The target is a phage gp6-like head-tail connector protein.

Target sequence: MITLTDIKQHLRLDLNPDSETDPELQRMLDAAMDHVSQYLNRPVPWTDESSSEDVFPASVQAAVLLIVGDLYENREGATNGSVITANPTVERLLHMYRVGLGV

Starting nanobody, numbered sequentially along the chain: QVQLQESGGGLVQAGGSLRLSCAASGSIFRLMKFGWYRQAPGKQRELLASIKASGKTKYADSVKDRFTISRDNAKNTVYLQINSLKPEDTAVYYCNSKYSYLSDPDNDYWGQGTQVTVSS

Co-folded model of the target and the binder:
């Protein structure tokens, strides 16, 4: 699981609640999760069918934080293309968990 | 900001049915998990049913044969079908949601509640 504290630590920000910054960080996290979920072609976290446990691997969480970091550093403008394919480290952290790919 | 709006409550005779709806906005619905709760006068709020982003459901033993939770990601709506209603089911019914990936205490969103009253 991820907390806003984890994001603030990753970004080296003040850990206290901030009514202006916290909603912005939440939107960045949501965007990162949306991208990761689409790249993996599955909900994130997902449910392991055999154990019925939720799975949110540390490598996937690390990739989410890297994407949030990129969004934060570029918060005034959008980049073209996918953050995942433009960052080989993010792609490598996610690739093994992809599902449902026909190609 | 996540906002939840319940509907579908009302007065119904024992043995009847209602379908409660919870419309969600301001979020990535497909990545959220949802629960239905109820609170009768003088009692603690109790969890009735939950549904994960994966679609996996769980039910309280007291209702598992009569209540069905479902979600429609295209309509950003969660449903609770409540059948074979008894006077003991009289309560305010609440929709709850959380982002599946966030563990912060603030990750806990509630609707206003909808009253269900079952007459004998």
């Amino acid at each position: 699981m991820i907390t806003l504290t984890d994001i603030k630590q990753h970004l080296r920000l003040d850990l206290n609640p901030d009514s202006e910054t916290d909603p912005e960080l939440q939107r960045m996290l949501d965007a990162a999760m949306d991208h990761v979920s689409q790249y993996l072609n599955r909900p994130v976290p997902w449910t392991d069918e055999s154990s019925s446990e939720d799975v949110f691997p540390a490598s996937v969480q690390a990739a989410v934080l890297l994407i949030v970091g990129d969004l934060y550093e570029n918060r005034e403008g959008a980049t073209n293309g996918s953050v995942i394919t433009a960052n080989p480290t993010v792609e490598r952290l996610l690739h093994m968990y992809r599902v449902g790919l026909g190609v | 900001q996540v906002q939840l709006q319940e509907s579908g409550g009302g007065l119904v005779q024992a043995g009847g049915s209602l379908r409660l709806s919870c419309a969600a906005s301001g979020s990535i619905f497909r990545l959220m998990k949802f629960g239905w709760y109820r609170q009768a006068p003088g009692k603690q709020r109790e969890l009735l049913a939950s549904i994960k982003a994966s679609g996996k459901t769980k039910y309280a033993d007291s209702v598992k044969d009569r209540f069905t939770i479902s979600r429609d990601n295209a309509k950003n709506t969660v449903y609770l079908q409540i059948n074979s209603l008894k006077p003991e089911d009289t309560a305010v019914y609440y929709c709850n949601s959380k982002y599946s990936y966030l563990s912060d205490p603030d990750n806990d969103y509630w609707g206003q509640g909808t009253q269900v009253t079952v007459s004998s």

All structures and outcomes here are computed predictions rather than measurements, and real binding may differ.

## Mutant 1

Problem: In the binder, Arg30 forms a salt bridge with target Asp34 and hydrogen-bonds to Ser37, while Ser54 hydrogen-bonds to target Thr47. Binder Tyr101 lies against target Leu29, Met33 and Phe56 and hydrogen-bonds to Ile2 and Asp30. Could Arg30Gly+Ser54Asp+Tyr101Phe boost predicted affinity?

Solution: No, predicted binding falls sharply, and the starting design remains the running best. The mutant cannot be placed reliably. Losing the arginine's charge or the tyrosine's hydroxyl may be responsible, but neither is tested alone.

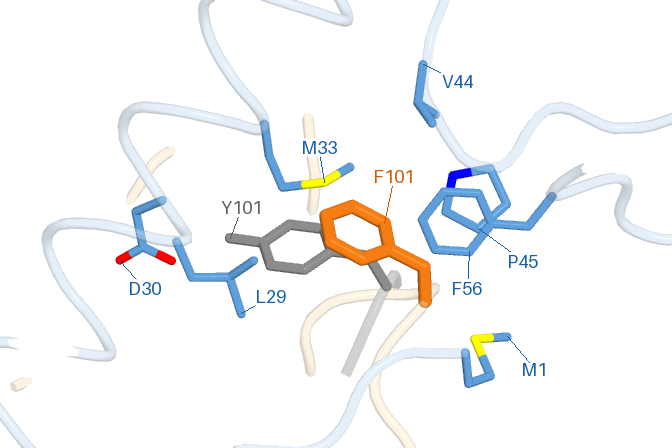
Tyr101Phe, overlaid on the earlier pose, with the old side chain gray, the new one orange and target residues including Asp30, Met33 and Phe56 blue. The close-ups each come from a single predicted structure, whose polar contacts are dashed; the discussion ignores those that don't recur across predictions.

## Mutant 2

Problem: Binder Leu31 rests on target Met33, Lys56 hydrogen-bonds to target Ser52, and Tyr99 grazes target Asp30. Tell me if Leu31Phe+Lys56Arg+Tyr99Arg compromises predicted binding.

Solution: No, binding is expected to stay intact, though the substitutions are not kept. Phe31 shifts to target Asp34 and Ser37, Arg56 still holds target Ser52, and Arg99 bonds to target Gln26 and Asp30. Binder Ile28 loses target Asp34, so gains and losses may cancel.

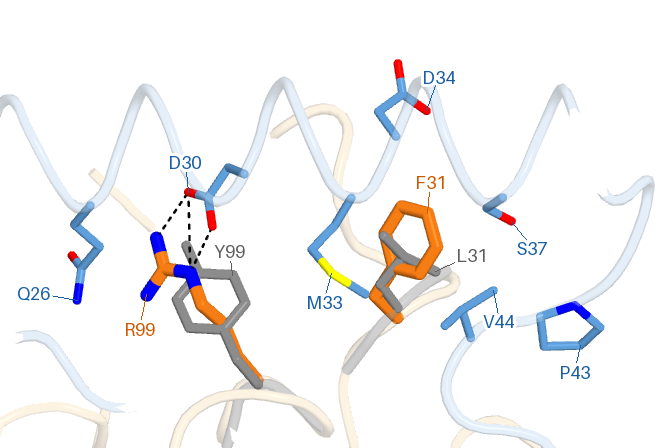
Leu31Phe+Tyr99Arg beside target Gln26, Asp30, Met33, Asp34 and Ser37.

## Mutant 3

Problem: Binder Lys56 hydrogen-bonds to target Ser52, and Ser100 brushes target Met1 and Pro45. Assume Lys56Gln+Ser100Phe were introduced. Is binding predicted to drop?

Solution: Yes, it is predicted to drop steeply, and no dependable pose emerges. Replacing Ser100 might disturb the binder's CDR3 loop, but its light contacts do not explain so large a loss.

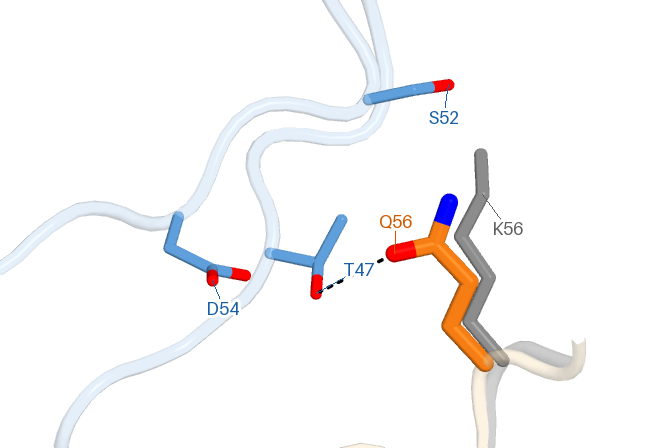
Lys56Gln near target Thr47, Ser52 and Asp54.

## Mutant 4

Problem: Binder Leu31 touches target Met33, Lys52 forms a salt bridge with target Asp54, and Lys56 bonds to target Ser52. Is it true that Leu31Val+Lys52Asn+Lys56Arg would leave predicted binding unaffected?

Solution: No, modelled binding drops heavily, and the binder's position becomes uncertain. Arg56 is tolerated in mutant 2, so the lost charge at 52 or the shorter side chain at 31 is the likelier cause.

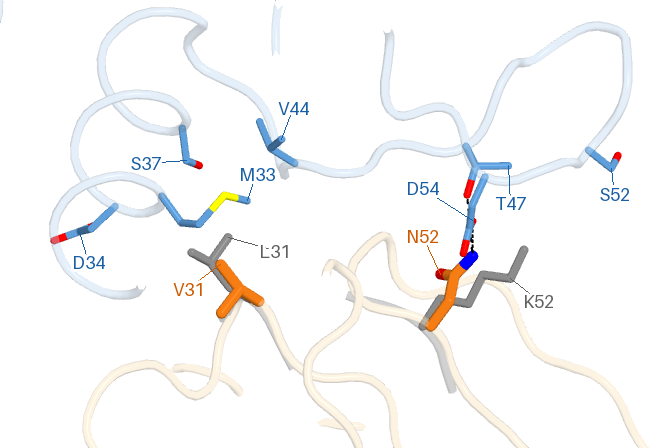
Leu31Val+Lys52Asn with target Met33, Ser37, Thr47 and Asp54.

## Mutant 5

Problem: In the binder's CDR2, Ser54 hydrogen-bonds to target Thr47 and Lys56 to target Ser52. Would Ser54Asp+Lys56Val make the binder better?

Solution: Probably, yes: predicted binding improves, and this becomes the running best. Binder Asp54 hydrogen-bonds to both the backbone and side chain of target Thr47 and leans on Pro43. Val56 also settles against that threonine. A carboxylate plus a small hydrophobic group may suit threonine's mixed polar and nonpolar character, though the credit cannot be divided.

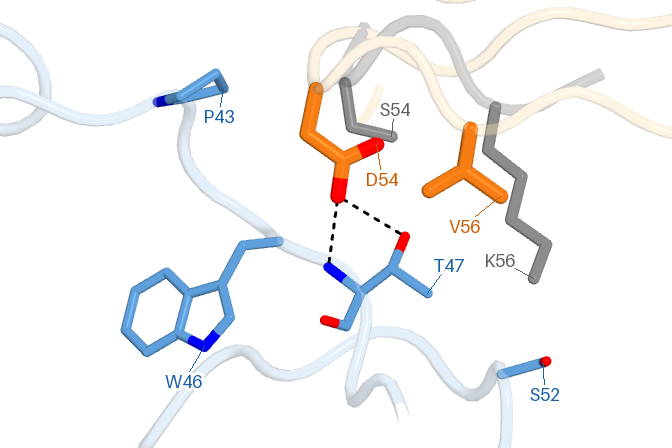
Ser54Asp+Lys56Val beside target Pro43, Trp46, Thr47 and Ser52.

## Mutant 6

Problem: Binder Leu102 contacts target Leu29, while Asp104 touches target Thr3 and bonds to the Leu4 backbone. Could Leu102Tyr+Asp104Met boost predicted affinity?

Solution: No, computed binding stays about level, and the running best stands. Tyr102 spreads across target Thr3, Leu4, Gln26 and Leu29, while Met104 only skims the surface. The wider aromatic contact may offset the lost hydrogen bond.

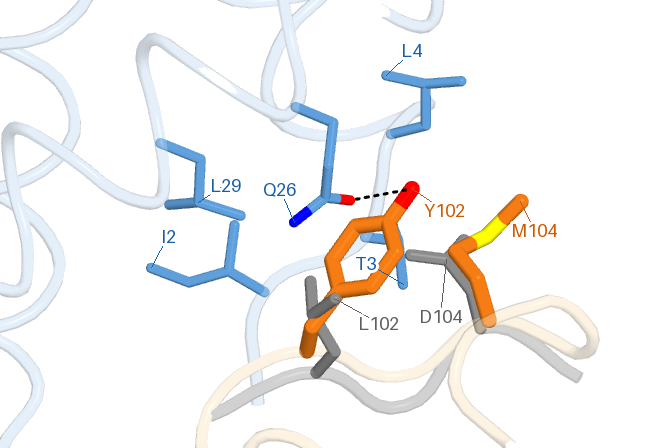
Leu102Tyr+Asp104Met near target Thr3, Leu4, Gln26 and Leu29.

## Mutant 7

Problem: Binder Ile28 lies against target Asp30 and Asp34, and Val56 against target Thr47. Tell me if Ile28Pro+Val56Lys compromises predicted binding.

Solution: Yes, binding is predicted to suffer. Pro28 reaches only target Asp30, while Lys56 still meets target Thr47. Proline may constrain CDR1 unfavorably, or lysine may be a poorer neighbor for the threonine.

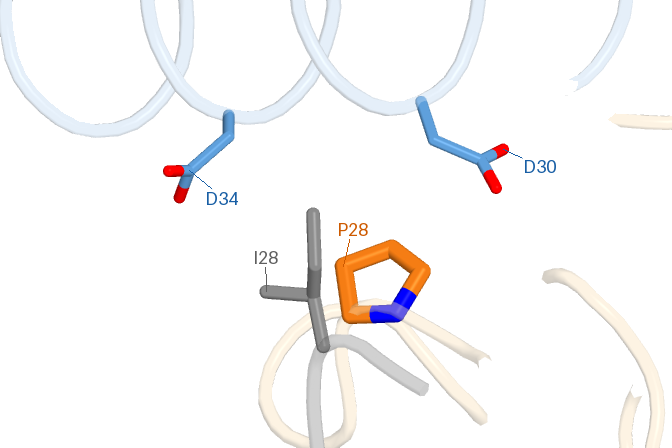
Ile28Pro next to target Asp30 and Asp34.

## Mutant 8

Problem: Binder Ile28 contacts target Asp30 and Asp34, Val56 contacts target Thr47, and Tyr99 grazes target Gln26 and Asp30. Is Ile28Asn+Val56Leu+Tyr99Ile expected to bind weaker than the running best, or stronger?

Solution: Stronger, by prediction, and all three substitutions are carried forward. Asn28 hydrogen-bonds to the backbone of target Asp30, Leu56 stays on target Thr47, and Ile99 makes no lasting contact. Binder Leu31 also gains target Ser37 and Pro43. A polar amide may suit this acidic helix better than isoleucine, but its effect is not isolated.

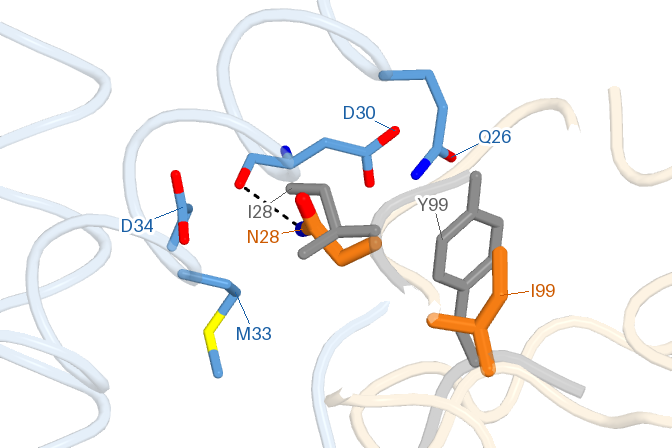
Ile28Asn+Tyr99Ile with target Gln26, Asp30, Met33 and Asp34.

## Mutant 9

Problem: Binder Arg30 bonds to target Asp34 and Ser37, Ser100 brushes target Met1 and Pro45, and binder Asp106 has no steady partner. Assume Arg30Ser+Ser100Ala+Asp106Gly were introduced. Is binding predicted to drop?

Solution: Yes, a large drop is predicted, with no trustworthy placement. Serine lacks arginine's reach and charge, making the lost salt bridge a reasonable suspect, although the CDR3 changes may contribute.

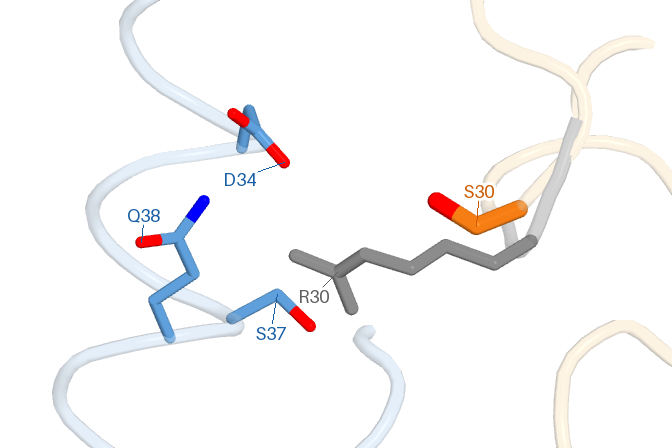
Arg30Ser beside target Asp34, Ser37 and Gln38.

## Mutant 10

Problem: Binder Asp54 hydrogen-bonds to target Thr47, and Ser100 lightly meets target Met1 and Pro45. Is it true that Asp54Glu+Ser100Glu would leave predicted binding unaffected?

Solution: No, it would fall a long way in the model, which finds no clear pose. The longer Glu54 may overshoot the threonine, and Glu100 adds negative charge facing an already acidic target. Either could matter.

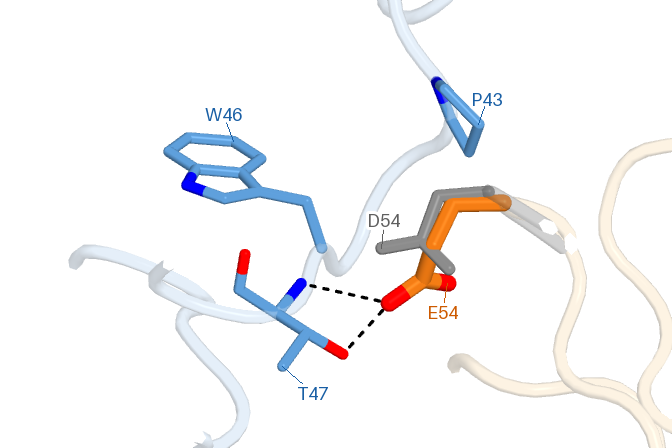
Asp54Glu near target Pro43, Trp46 and Thr47.

## Mutant 11

Problem: Binder Tyr101 covers target Leu29 and Met33, bonds to Asp30 and pairs backbones with Ile2. Binder Asp104 touches target Thr3. Would Tyr101Ile+Asp104Ser make the binder better?

Solution: Probably not; the prediction is far worse, and the complex is poorly defined. Isoleucine is hydrophobic but offers neither a broad ring nor a hydroxyl, which plausibly matters more than the change at 104.

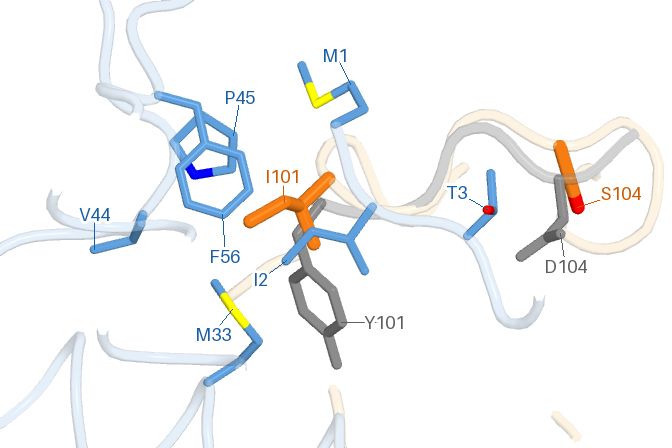
Tyr101Ile+Asp104Ser, overlaid on the earlier pose, with target Ile2, Thr3, Met33 and Phe56.

## Mutant 12

Problem: Binder Leu31 nestles among target Met33, Ser37 and Pro43, and binder Ala53 touches the same proline. Is Leu31Asn+Ala53Ser expected to bind weaker than the running best, or stronger?

Solution: Much weaker, by prediction. Asn31 hydrogen-bonds to target Ser37 and the Val44 backbone, and Ser53 keeps target Pro43. However, binder Arg30 loses its salt bridge, Ser103 its backbone bond to target Ile2, and Asp104 its contact with target Thr3. New polar bonds seem a poor exchange for hydrophobic packing here.

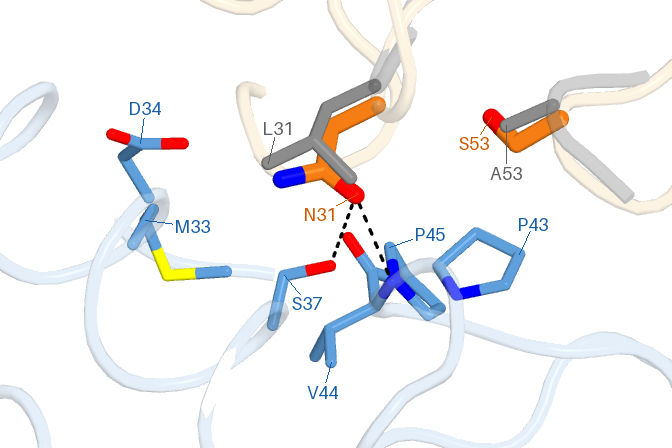
Leu31Asn+Ala53Ser among target Met33, Ser37, Pro43 and Val44.

## Mutant 13

Problem: Binder Asn28 bonds to the backbone of target Asp30, Arg30 holds target Asp34 and Ser37, and Ser100 skims target Met1 and Pro45. Could Asn28Tyr+Arg30Gln+Ser100Val boost predicted affinity?

Solution: No, it is expected to reduce binding greatly, leaving no reliable pose. Glutamine can hydrogen-bond but cannot form a salt bridge, which again suggests, without proving, a need for Arg30's charge.

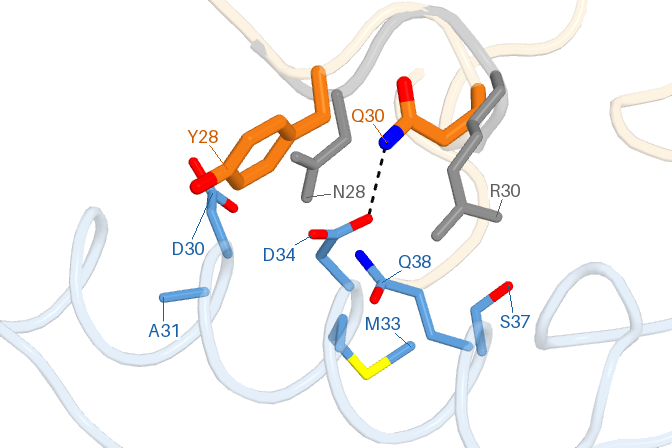
Asn28Tyr+Arg30Gln beside target Asp30, Asp34 and Ser37.

## Mutant 14

Problem: Binder Tyr101 engages target Ile2, Leu29, Asp30 and Met33, and Asp104 rests on target Thr3. Tell me if Tyr101Val+Asp104Ser compromises predicted binding.

Solution: Yes, modelled binding is badly compromised, and the binder has no settled position. Valine is probably too small to replace the ring, though Asp104Ser is present both here and in mutant 11.

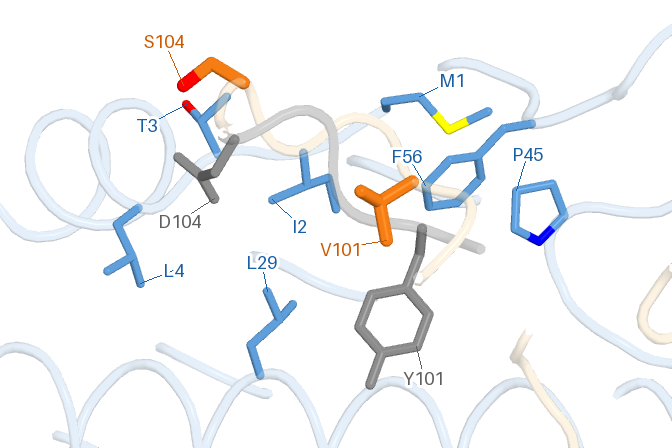
Tyr101Val+Asp104Ser, overlaid on the earlier pose, with target Ile2, Thr3, Leu29 and Phe56.

## Mutant 15

Problem: Binder Ala53 contacts target Pro43, while Ser103 touches target Met1 and pairs backbones with Ile2. Assume Ala53Gly+Ser103Pro were introduced. Is binding predicted to drop?

Solution: Yes, it is predicted to drop. Gly53 hardly reaches target Pro43, and Pro103 sits against target Met1 and Thr3 without the backbone bond. Proline has no amide hydrogen to donate and glycine lacks alanine's methyl group, so both may contribute.

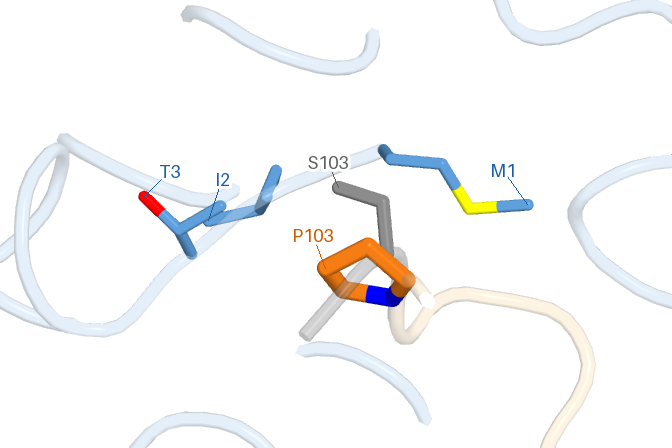
Ser103Pro alongside target Met1, Ile2 and Thr3.

## Mutant 16

Problem: Binder Leu56 lies on target Thr47, and binder Ile99 has no stable contact. Is it true that Leu56Val+Ile99Arg would leave predicted binding unaffected?

Solution: No, binding is predicted to rise, giving a new running best. Val56 keeps target Thr47, while Arg99 lies along target Gln26 and forms a salt bridge with Asp30. Binder Asp54, Tyr101 and Leu102 pick up target Pro43, Phe56 and Thr3, respectively. The charge pair probably helps, though Arg99 brings no net gain alongside the other substitutions of mutant 2.

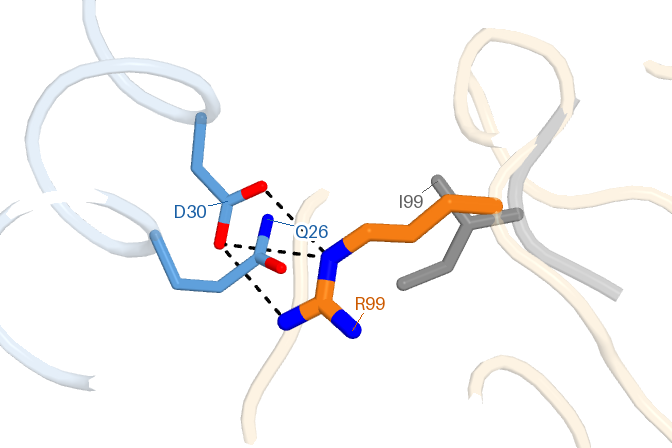
Ile99Arg next to target Gln26 and Asp30.

## Mutant 17

Problem: Binder Arg99 pairs with target Asp30, Tyr101 covers target Leu29, Met33 and Phe56, and Leu102 touches target Thr3. Would Arg99Tyr+Tyr101Asp+Leu102Asp make the binder better?

Solution: Probably not; it looks far worse in the prediction and cannot be positioned with confidence. The substitutions remove a salt bridge and bring carboxylates toward a hydrophobic patch edged by acid, a likely mismatch.

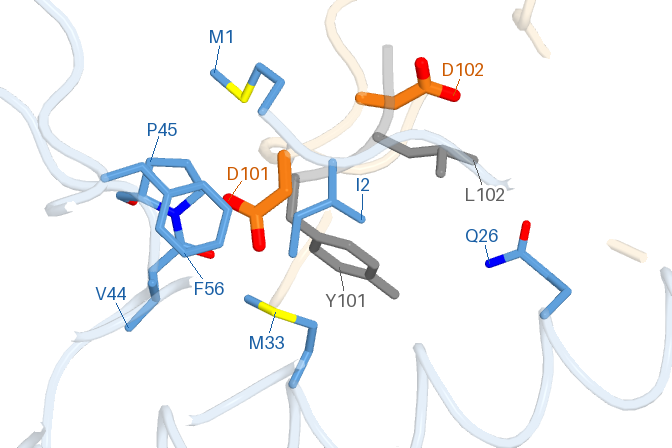
Tyr101Asp+Leu102Asp, overlaid on the earlier pose, with target Ile2, Gln26, Met33 and Phe56.

## Mutant 18

Problem: Binder Val56 meets target Thr47, while Asp104 contacts target Thr3 and Leu4 and bonds to the latter's backbone. Is Val56Leu+Asp104Gly expected to bind weaker than the running best, or stronger?

Solution: Probably neither; the predictions are roughly equal, and the running best stays. Leu56 keeps target Thr47, and Gly104 makes no steady contact. Binder Lys52 gains a bond to the backbone of target Ser52, so Asp104 appears either dispensable or compensated for.

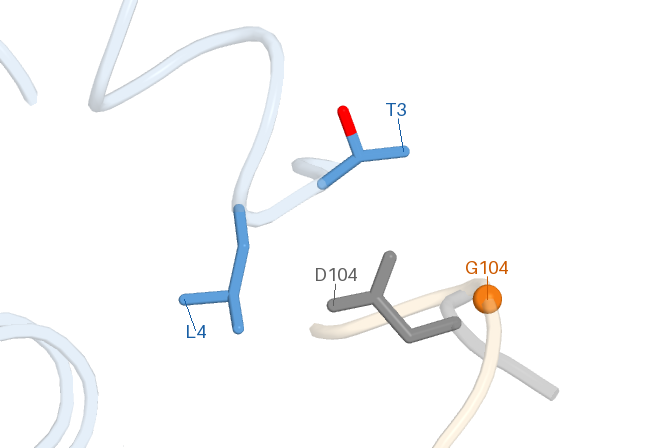
Asp104Gly beside target Thr3 and Leu4.

## Mutant 19

Problem: Binder Arg30 bonds to target Asp34 and Ser37, and Ser100 grazes target Met1 and Pro45. Could Arg30Ser+Ser100Lys boost predicted affinity?

Solution: No, predicted binding is much reduced. Lys100 reaches target Pro45 and forms a salt bridge with target Asp54, but Ser30 holds nothing steadily. The new charge pair apparently cannot replace the arginine's bonds.

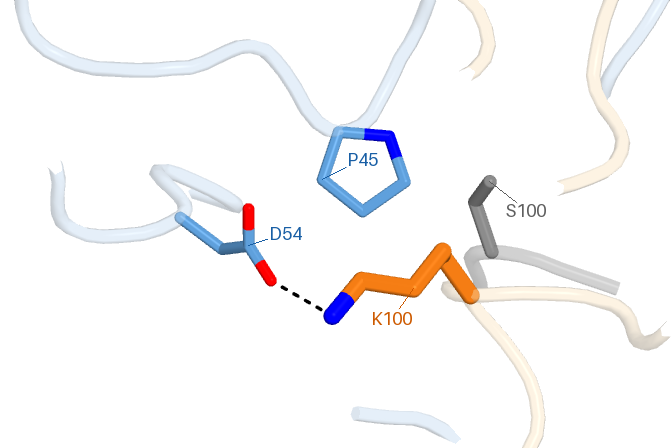
Ser100Lys near target Pro45 and Asp54.

## What the predictions favor

The overall best is mutant 16, which carries Ile28Asn+Ser54Asp+Lys56Val+Tyr99Arg relative to the start. It is predicted to be far better than the starting design, with a confidently modelled interface.

Final sequence: QVQLQESGGGLVQAGGSLRLSCAASGSNFRLMKFGWYRQAPGKQRELLASIKADGVTKYADSVKDRFTISRDNAKNTVYLQINSLKPEDTAVYYCNSKRSYLSDPDNDYWGQGTQVTVSS

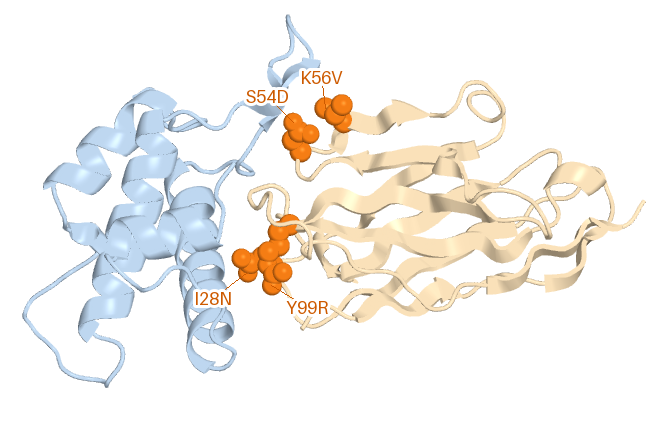
The final complex, with the target pale blue, the binder pale orange and side chains that differ from the start as orange spheres.

Along the target's acidic helix, the predictions favor positive and polar binder residues: Arg30 for target Asp34 and Ser37, and Arg99 and Asn28 for target Asp30. Beside these they favor hydrophobic cover, with binder Leu31 on target Met33 and Pro43, and Tyr101 on target Leu29, Met33 and Phe56. Binder Tyr101 and Ser103 also pair backbones with target Ile2.

In CDR2, the preferred arrangement is a short carboxylate at 54 and valine or leucine at 56, both facing target Thr47, with Lys52 reaching target Asp54. Binder positions 102 and 104 appear to allow more variety.

The predictions argue against removing binder Arg30, Lys52 or Tyr101, making position 31 polar, or putting proline at 103. Every mutant that changes Ser100 also fares poorly. Because the substitutions always come in combination, each of these preferences remains an inference.